The target is a DNA-binding MarR family transcriptional regulator from Catenuloplanes.

Target sequence: MTEKTGEPASDAQILGRVASALRRADLAMLAVKERPLRKLGTSGSLYAVLVNLHVKPGQTAAELARVVGVTPQAIQPLVSKLVERGWVERRSHARHAGIQELHLTDEGLRETGRADRVMAHLDDHLRTSLGPADYDRLADLLGRVVDHLADWSPPADA

Starting minibinder sequence: MEELFEALANQEEPAFTQEFYDEIMDFFEENGDEETADEAFELLEKALLAYAKGEGPEEIRELAERLEELYERVKEEVENQ

Folding the sequences together gives this model.
């Protein structure tokens, strides 16, 4: 059913869109993950930094901001908090003195592992609840959504 | 803080962000005891899950009001120190 020009779609049509489902699913994940992560001394925001440094050590704060999806201003207090805790350390770049690379410390790696076990448990719940086949299909479809959004252009008069 | 509780009670977009979660949770962790902070986090979790599931605005308003009551109690305790 196509959207009529000049009027918004009905409530049912809007709520049935994939974008709405993604928003609601993301909000539900935000709602349930924060309490257990904060009991470990981290948060969803801090965990995102930690896990990205585990996957790709040596990133700069600017690179982390892009991968985490926050502004350069927002990443700095997250990095500073992790450095203060001894979980992340700054290392000078070998050839560029003004560039600082970020690395997990041994304690940071261990604490990332503790936090990741919470997230892995949440992931196992989804896999069990949906079933492995539906879980794998969902992950594949989400990846395809990302790929196809790169090809979208707004309407010419928008 | 009162703006944040009002935003949650009225189901306004700022209440459904990581920044909102961080601000509320940081306050209770810094200023409340462990049991009070846990209660606040549970209320916030329930309110956001209710919103995500499309549940009625009255339930979310009630949860937001309980969260604000908890905030006022903790704020008063801090001010009396």
């Amino acid at each position: 059913m196509t959207e009529k020009t000049g009027e918004p779609a009905s409530d049912a049509q809007i709520l049935g869109r994939v974008a709405s489902a993604l928003r609601r699913a993301d909000l539900a994940m935000l709602a349930v993950k924060e309490r257990p992560l904060r009991k470990l001394g981290t948060s969803g925001s801090l965990y995102a930094v930690l896990v990205n440094l585990h996957v790709k050590p040596g990133q700069t704060a600017a690179e982390l901001a892009r991968v985490v999806g926050v502004t350069p201003q927002a990443i700095q207090p997250l990095v500073s908090k992790l450095v203060e805790r001894g979980w992340v350390e700054r290392r000078s770049h070998a050839r560029h003195a003004g560039i600082q690379e970020l690395h997990l410390t041994d304690e940071g790696l261990r604490e990332t592992g503790r936090a990741d076990r919470v997230m892995a448990h949440l992931d196992d719940h989804l896999r069990t609840s949906l079933g492995p086949a539906d879980y794998d299909r969902l992950a594949d479809l989400l990846g395809r959504v990302v790929d196809h959004l790169a090809d979208w252009s707004p309407p010419a008069d928008a | 803080m009162e703006e944040l509780f009002e935003a949650l009670a009225n189901q306004e977009e700022p209440a459904f962000t990581q920044e909102f979660y961080d601000e509320i949770m940081d306050f209770f962790e810094e200023n409340g005891d462990e049991e009070t902070a846990d209660e606040a986090f549970e209320l916030l979790e329930k309110a956001l899950l209710a919103y995500a599931k499309g549940e009625g605005p009255e339930e979310i308003r009630e949860l937001a009001e309980r969260l604000e009551e908890l905030y006022e109690r903790v704020k008063e305790e801090v001010e009396n120190q």

However plausible they seem, all the structures and binding effects that follow were computed rather than measured.

The first design carried T17F and E29Y. T17, in a binder loop, had only grazed target L30, while E29, on helix 2, had lain against target R38 and formed a salt bridge with it. This design was expected to be a weaker binder, so the starting sequence remained the incumbent. F17 found no steady partner, Y29 merely brushed R38, and binder F16 and Q18 lost hydrogen bonds to the target. Either the missing charge or the disturbed loop could have been responsible.

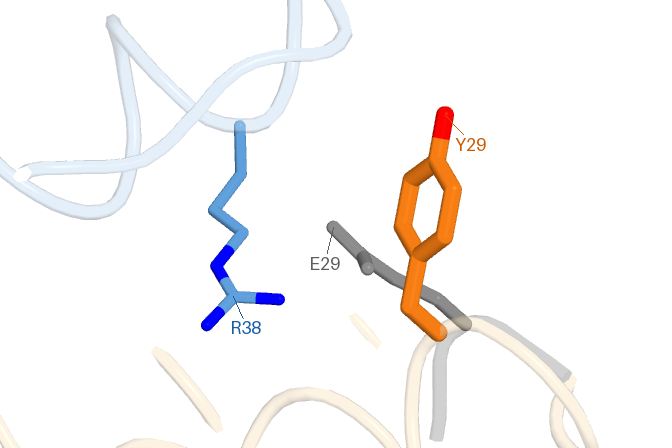
E29Y is shown beside target R38, with the old side chain gray, the new one orange and the target blue. Dashes in these pictures mark polar contacts in a single prediction; the description keeps to bonds found in a majority of the models.

Next came G54L, in the loop after helix 3, and E68K, on helix 4. Neither original residue had steady contact with the target. The pair was expected to make a stronger binder and became the incumbent. L54 now rested against target R24, while K68 stayed out of contact. Arginine has a hydrocarbon stem beneath its charged tip, and leucine plausibly helped by covering it, although neither mutation was tried alone.

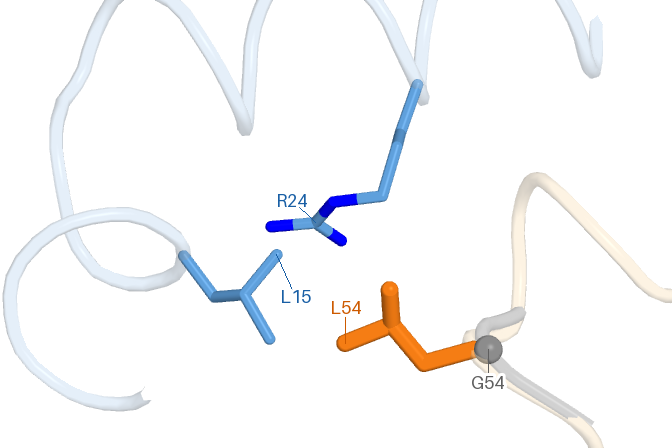
G54L is shown with target L15 and R24.

On that background, a design combined F16V with E29Q. Loop residue F16 had leaned on target L27 and hydrogen-bonded through its backbone to target R23; E29 had paired with target R38. A weaker binder was expected. Valine kept both loop contacts, and glutamine still met R38, through a hydrogen bond. A smaller hydrophobic surface and a neutral amide may have served the same partners less well.

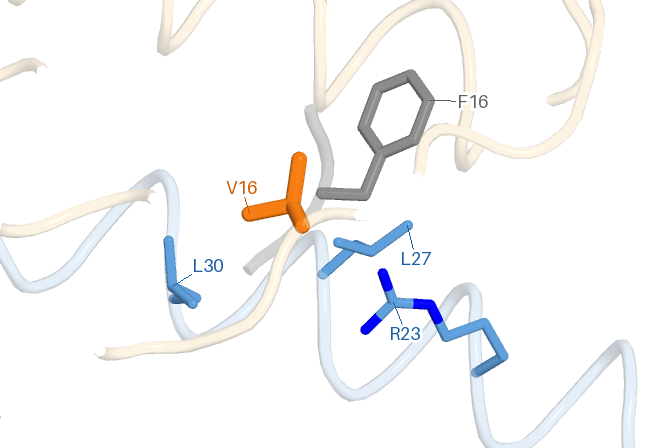
F16V is shown with target R23, L27 and L30.

D22Q and D26E changed helix 2, where both aspartates had formed salt bridges with target R38. D22 had also hydrogen-bonded to target S45, while sitting near the like charge of target E34. The result was expected to bind more weakly than the incumbent. Q22 only skimmed the target, and E26 made no lasting contact despite keeping its charge. Pairing with R38 apparently depended on placement as well as charge.

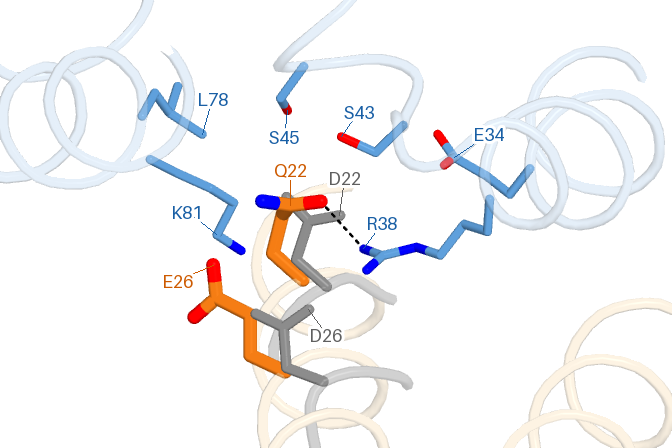
D22Q and D26E are shown with target E34, R38, S43, S45, L78 and K81.

On helix 3, E45D was paired with L49V. E45 had lightly touched target A31 and R35, and L49 had covered target A28, A31 and V32. Here the expectation was a weaker binder. D45 settled against A31, but V49 scarcely reached it, and binder D38 lost its salt bridge to R35. Valine, shorter and less comfortable in a helix, probably left this hydrophobic patch poorly covered.

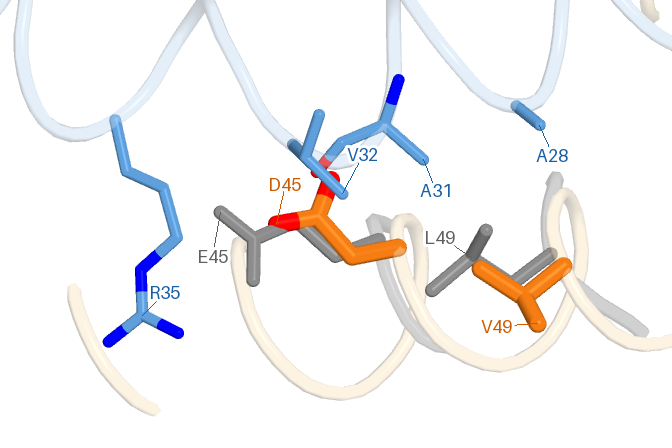
L49V and E45D are shown with target A28, A31, V32 and R35.

Another design joined E45H to L54A, replacing the glutamate that brushed target A31 and R35 and the leucine that lay on target R24. It was expected to be a much weaker binder. H45 hydrogen-bonded to the backbone of A31 and met target V32, but A54 hardly reached R24. Binder L49 lost V32, and binder E29 and F41 no longer packed against target R38. The histidine's new contacts seemingly could not offset the packing lost elsewhere.

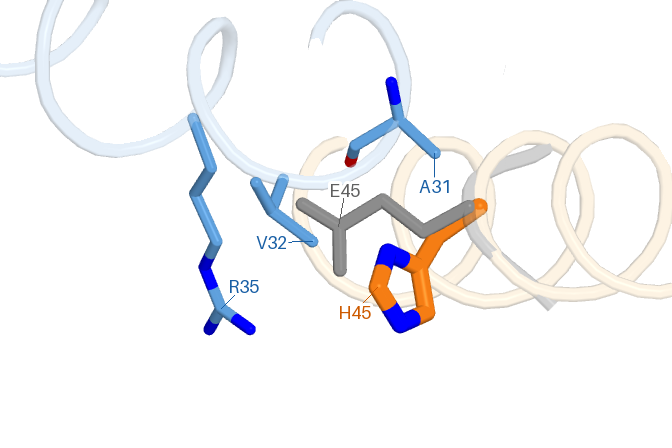
E45H is shown with target A31, V32 and R35.

Y21F and D38R came next. Y21, on helix 2, had rested on target L30 and E34; binder D38, on helix 3, had formed salt bridges with target R35 and K39. Binding was expected to weaken. F21 preserved the ring's contacts, whereas the new arginine found no partner. The likelier cause was the charge reversal, which put a positive side chain near a positive stretch of the target.

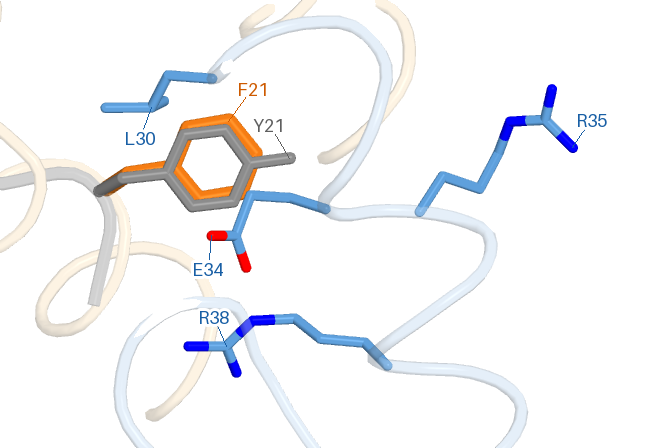
Y21F is shown with target L30, E34, R35 and R38.

Then Q18Y was combined with Y51R. Loop residue Q18 had hydrogen-bonded to target E34, and Y51, on helix 3, had lain against target L27. The design was expected to be a weaker binder than the incumbent. Y18 spread across target L30, K33, G44 and S45, hydrogen-bonding to K33, and R51 still reached L27. However, the bond to E34 disappeared, as did the one from binder F16 to target R23. The bulkier ring may have gained its contacts by displacing the loop.

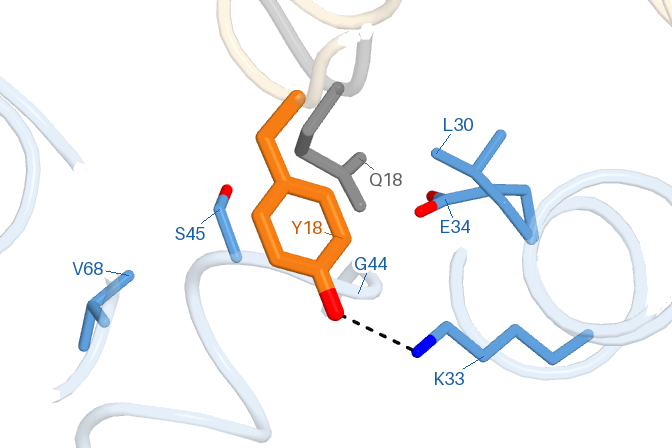
Q18Y is shown with target L30, K33, E34, G44, S45 and V68.

M25K and E29T altered helix 2 residues that had both pressed against target R38, E29 with a salt bridge as well. Together they were expected to give a weaker binder. K25 turned to target S43, and T29 lost touch. Target R38 exchanged its salt bridges with binder D22 and D26 for others with binder E34 and D38. Its original cradle of methionine and acids probably suited it better.

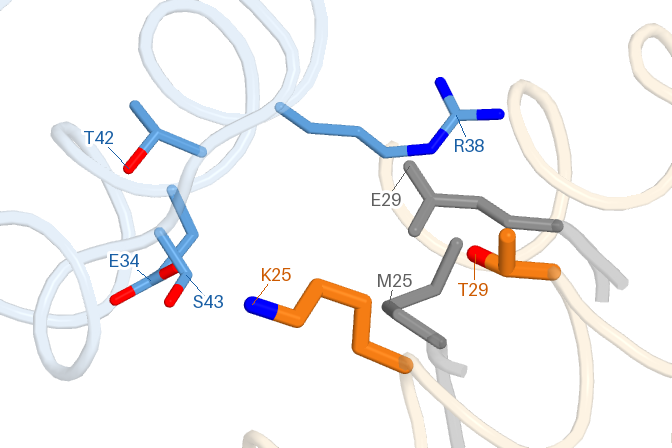
M25K and E29T are shown with target E34, R38, T42 and S43.

E42D and L48I both lay on helix 3, where E42 had lacked a steady partner and L48 had touched target A31. This design was expected to be a stronger binder, and both mutations were carried forward. I48 reached target L27 as well as A31. D42 and binder E45 formed salt bridges with target R35, which let go of binder D38. Broader hydrophobic coverage, better placed acids or both could have explained the gain.

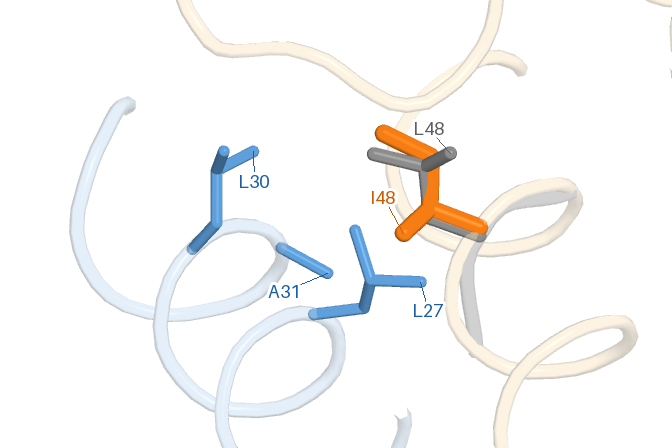
L48I is shown with target L27, L30 and A31.

The new incumbent then received E19V and A52Q. E19, on helix 2, had made no steady contact, while A52, on helix 3, had nestled against target R24 and A28. A much weaker binder was expected. V19 stayed unengaged. Q52 hydrogen-bonded to the backbone of R24 and met target L27, but binder L49 came away from target A28 and A31. The longer side chain may have propped apart closely fitting helices.

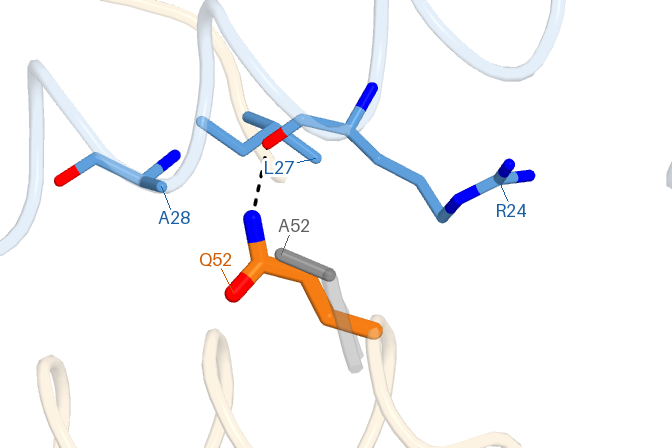
A52Q is shown with target R24, L27 and A28.

E29D and I48V each removed a carbon, from the acid lying along target R38 and from the isoleucine covering target L27 and A31. The shortened version was expected to bind more weakly. D29 retained the salt bridge but no longer packed against R38, and V48 kept the same partners. Side-chain reach probably mattered at one or both positions.

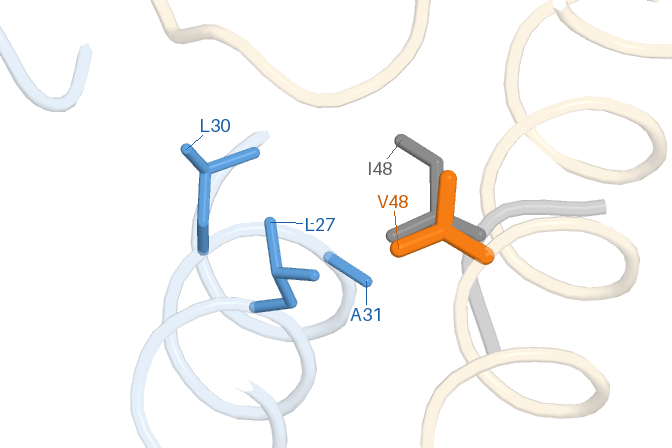
I48V is shown with target L27, L30 and A31.

In the following design, E13Y accompanied A52E. Loop residue E13 had formed a salt bridge with target R23, and A52 had fitted against target R24 and A28. The expected result was a weaker binder. Y13 had no stable contact, E52 kept only R24, and binder F16 and L49 slipped off target L27 and A28, respectively. Both the lost salt bridge and crowding at position 52 were plausible costs.

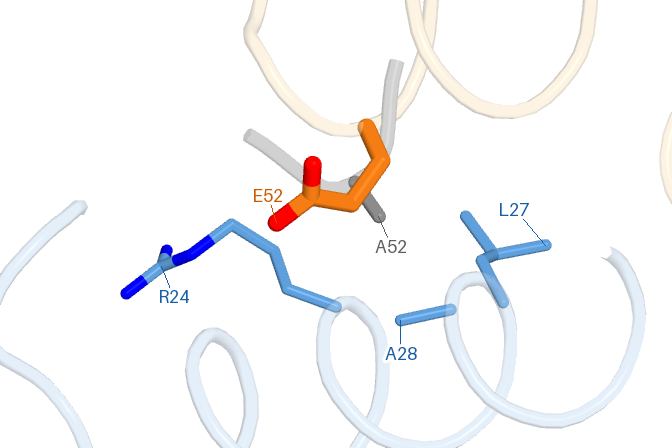
A52E is shown with target R24, L27 and A28.

F20A, on helix 2, and V78A, on helix 4, replaced residues with no steady hold on the target. The design was expected to be a stronger binder and took over as the incumbent. Neither alanine engaged the target either, so the contacts did not explain the improvement.

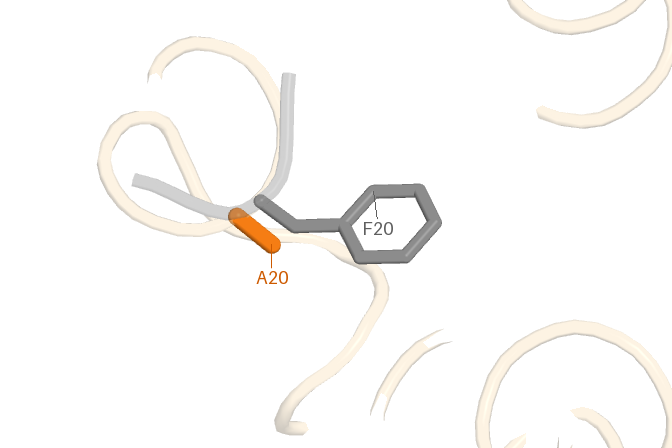
F20A is shown with no target residue close enough to be drawn.

From there, Q18E and D22P were tried. Q18 had touched target L30 and hydrogen-bonded to target E34, while D22 had engaged target R38 and S45. Binding was expected to be much weaker. E18 ended up near the like charge of target D26, and P22 only grazed R38. Repulsion and lost polar contacts probably contributed, and proline, which lacks a backbone amide hydrogen, may also have distorted helix 2.

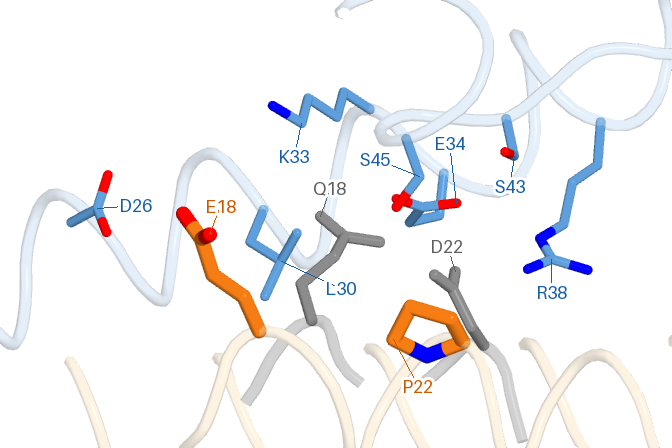
Q18E and D22P are shown with target D26, L30, E34, R38 and S45.

Q11L arrived together with E45R. Loop residue Q11 had no regular partner, but E45 by now lay against target R35 in a salt bridge. This combination was expected to yield a weaker binder. L11 remained out of contact, and R45 rested on target A31 instead. Although binder E29 picked up R35, binder F41 lost target R38 and binder A52 lost target A28. Reversing the charge beside R35 seemed the likelier cause.

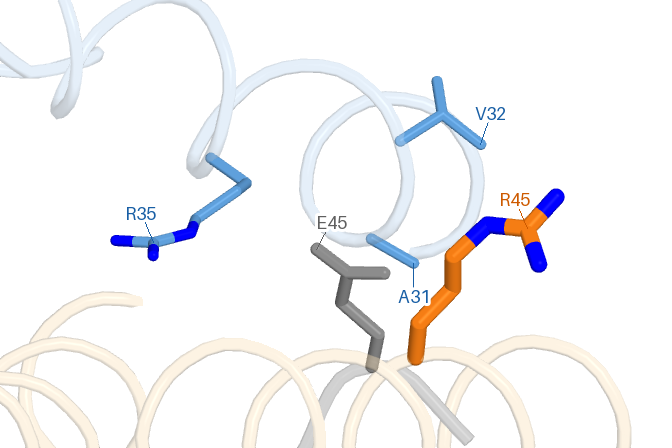
E45R is shown with target A31, V32 and R35.

E45R was also tried with L63Y, again replacing the partner of target R35, this time alongside a helix 4 residue with no steady target contact. A weaker binder was again expected. R45 moved to target A31, binder A52 lost target A28, and Y63 stayed unengaged. The same result with a different companion strengthened the case against arginine here, without isolating it.

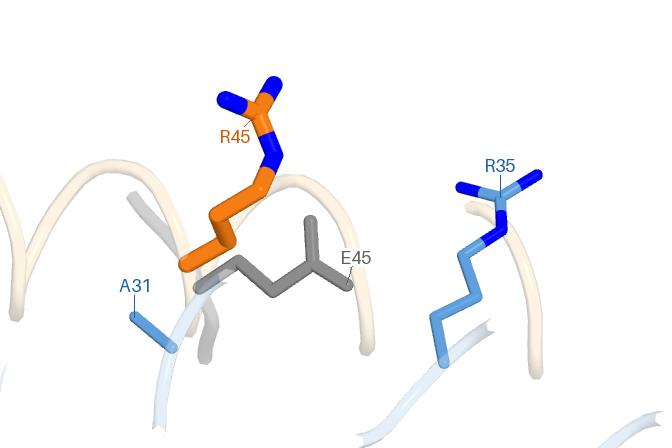
E45R is shown with target A31 and R35.

F41Q and A52W changed helix 3, where F41 had lain across target R35 and R38, and A52 against target R24 and A28. This design was expected to be a far weaker binder than the incumbent. Q41 held only R35. W52 touched target R24, L27 and A28, but binder F16, Q18 and E29 lost their packing on target L27, L30 and R38, respectively. Tryptophan may have acted as a wedge, while glutamine lacked the ring's broad surface.

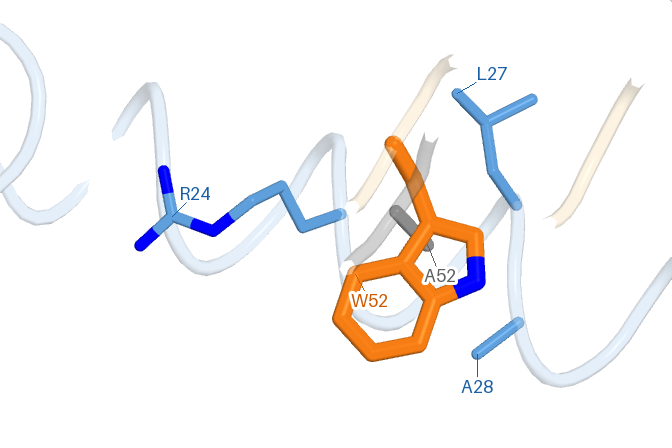
A52W is shown with target R24, L27 and A28.

The best design overall therefore carried F20A, E42D, L48I, G54L, E68K and V78A. It was expected to be a much stronger binder than the start, and its interface was predicted with confidence.

Final sequence: MEELFEALANQEEPAFTQEAYDEIMDFFEENGDEETADEAFDLLEKAILAYAKLEGPEEIRELAERLKELYERVKEEAENQ

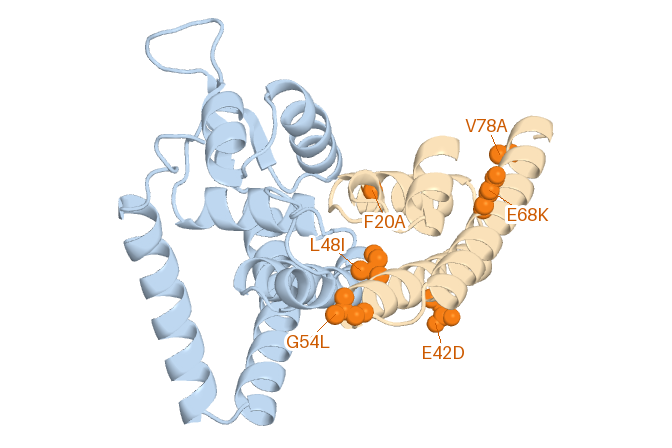
The final complex is shown with the target pale blue, the binder pale orange and the side chains that differ from the start as orange spheres.

So what did this target want from a binder? Because mutations came in pairs, the lessons for single positions were inferences. The predictions favored acids facing the target's positive residues: binder E13 at R23, D22, D26 and E29 around R38, D38 at K39, and E45 at R35. Binder D42 also reached R35 when introduced, though that bridge was not a steady part of the final interface. Neutral Q18 suited the hydrogen bond to target E34.

They also favored hydrophobic cover along the target's helix, with binder F16, I48 and Y51 on L27, Y21 on L30, and a full-length leucine at 49 across A28, A31 and V32. The target's arginines served as packing surfaces too, for binder M25, F41 and L54. Position 52 did best as a small alanine, since every design with something larger there was expected to bind more weakly.

The predictions argued against reversing or removing the interface acids, shortening well-seated side chains, putting proline in helix 2, and adding bulk that won a local contact while costing others across the interface.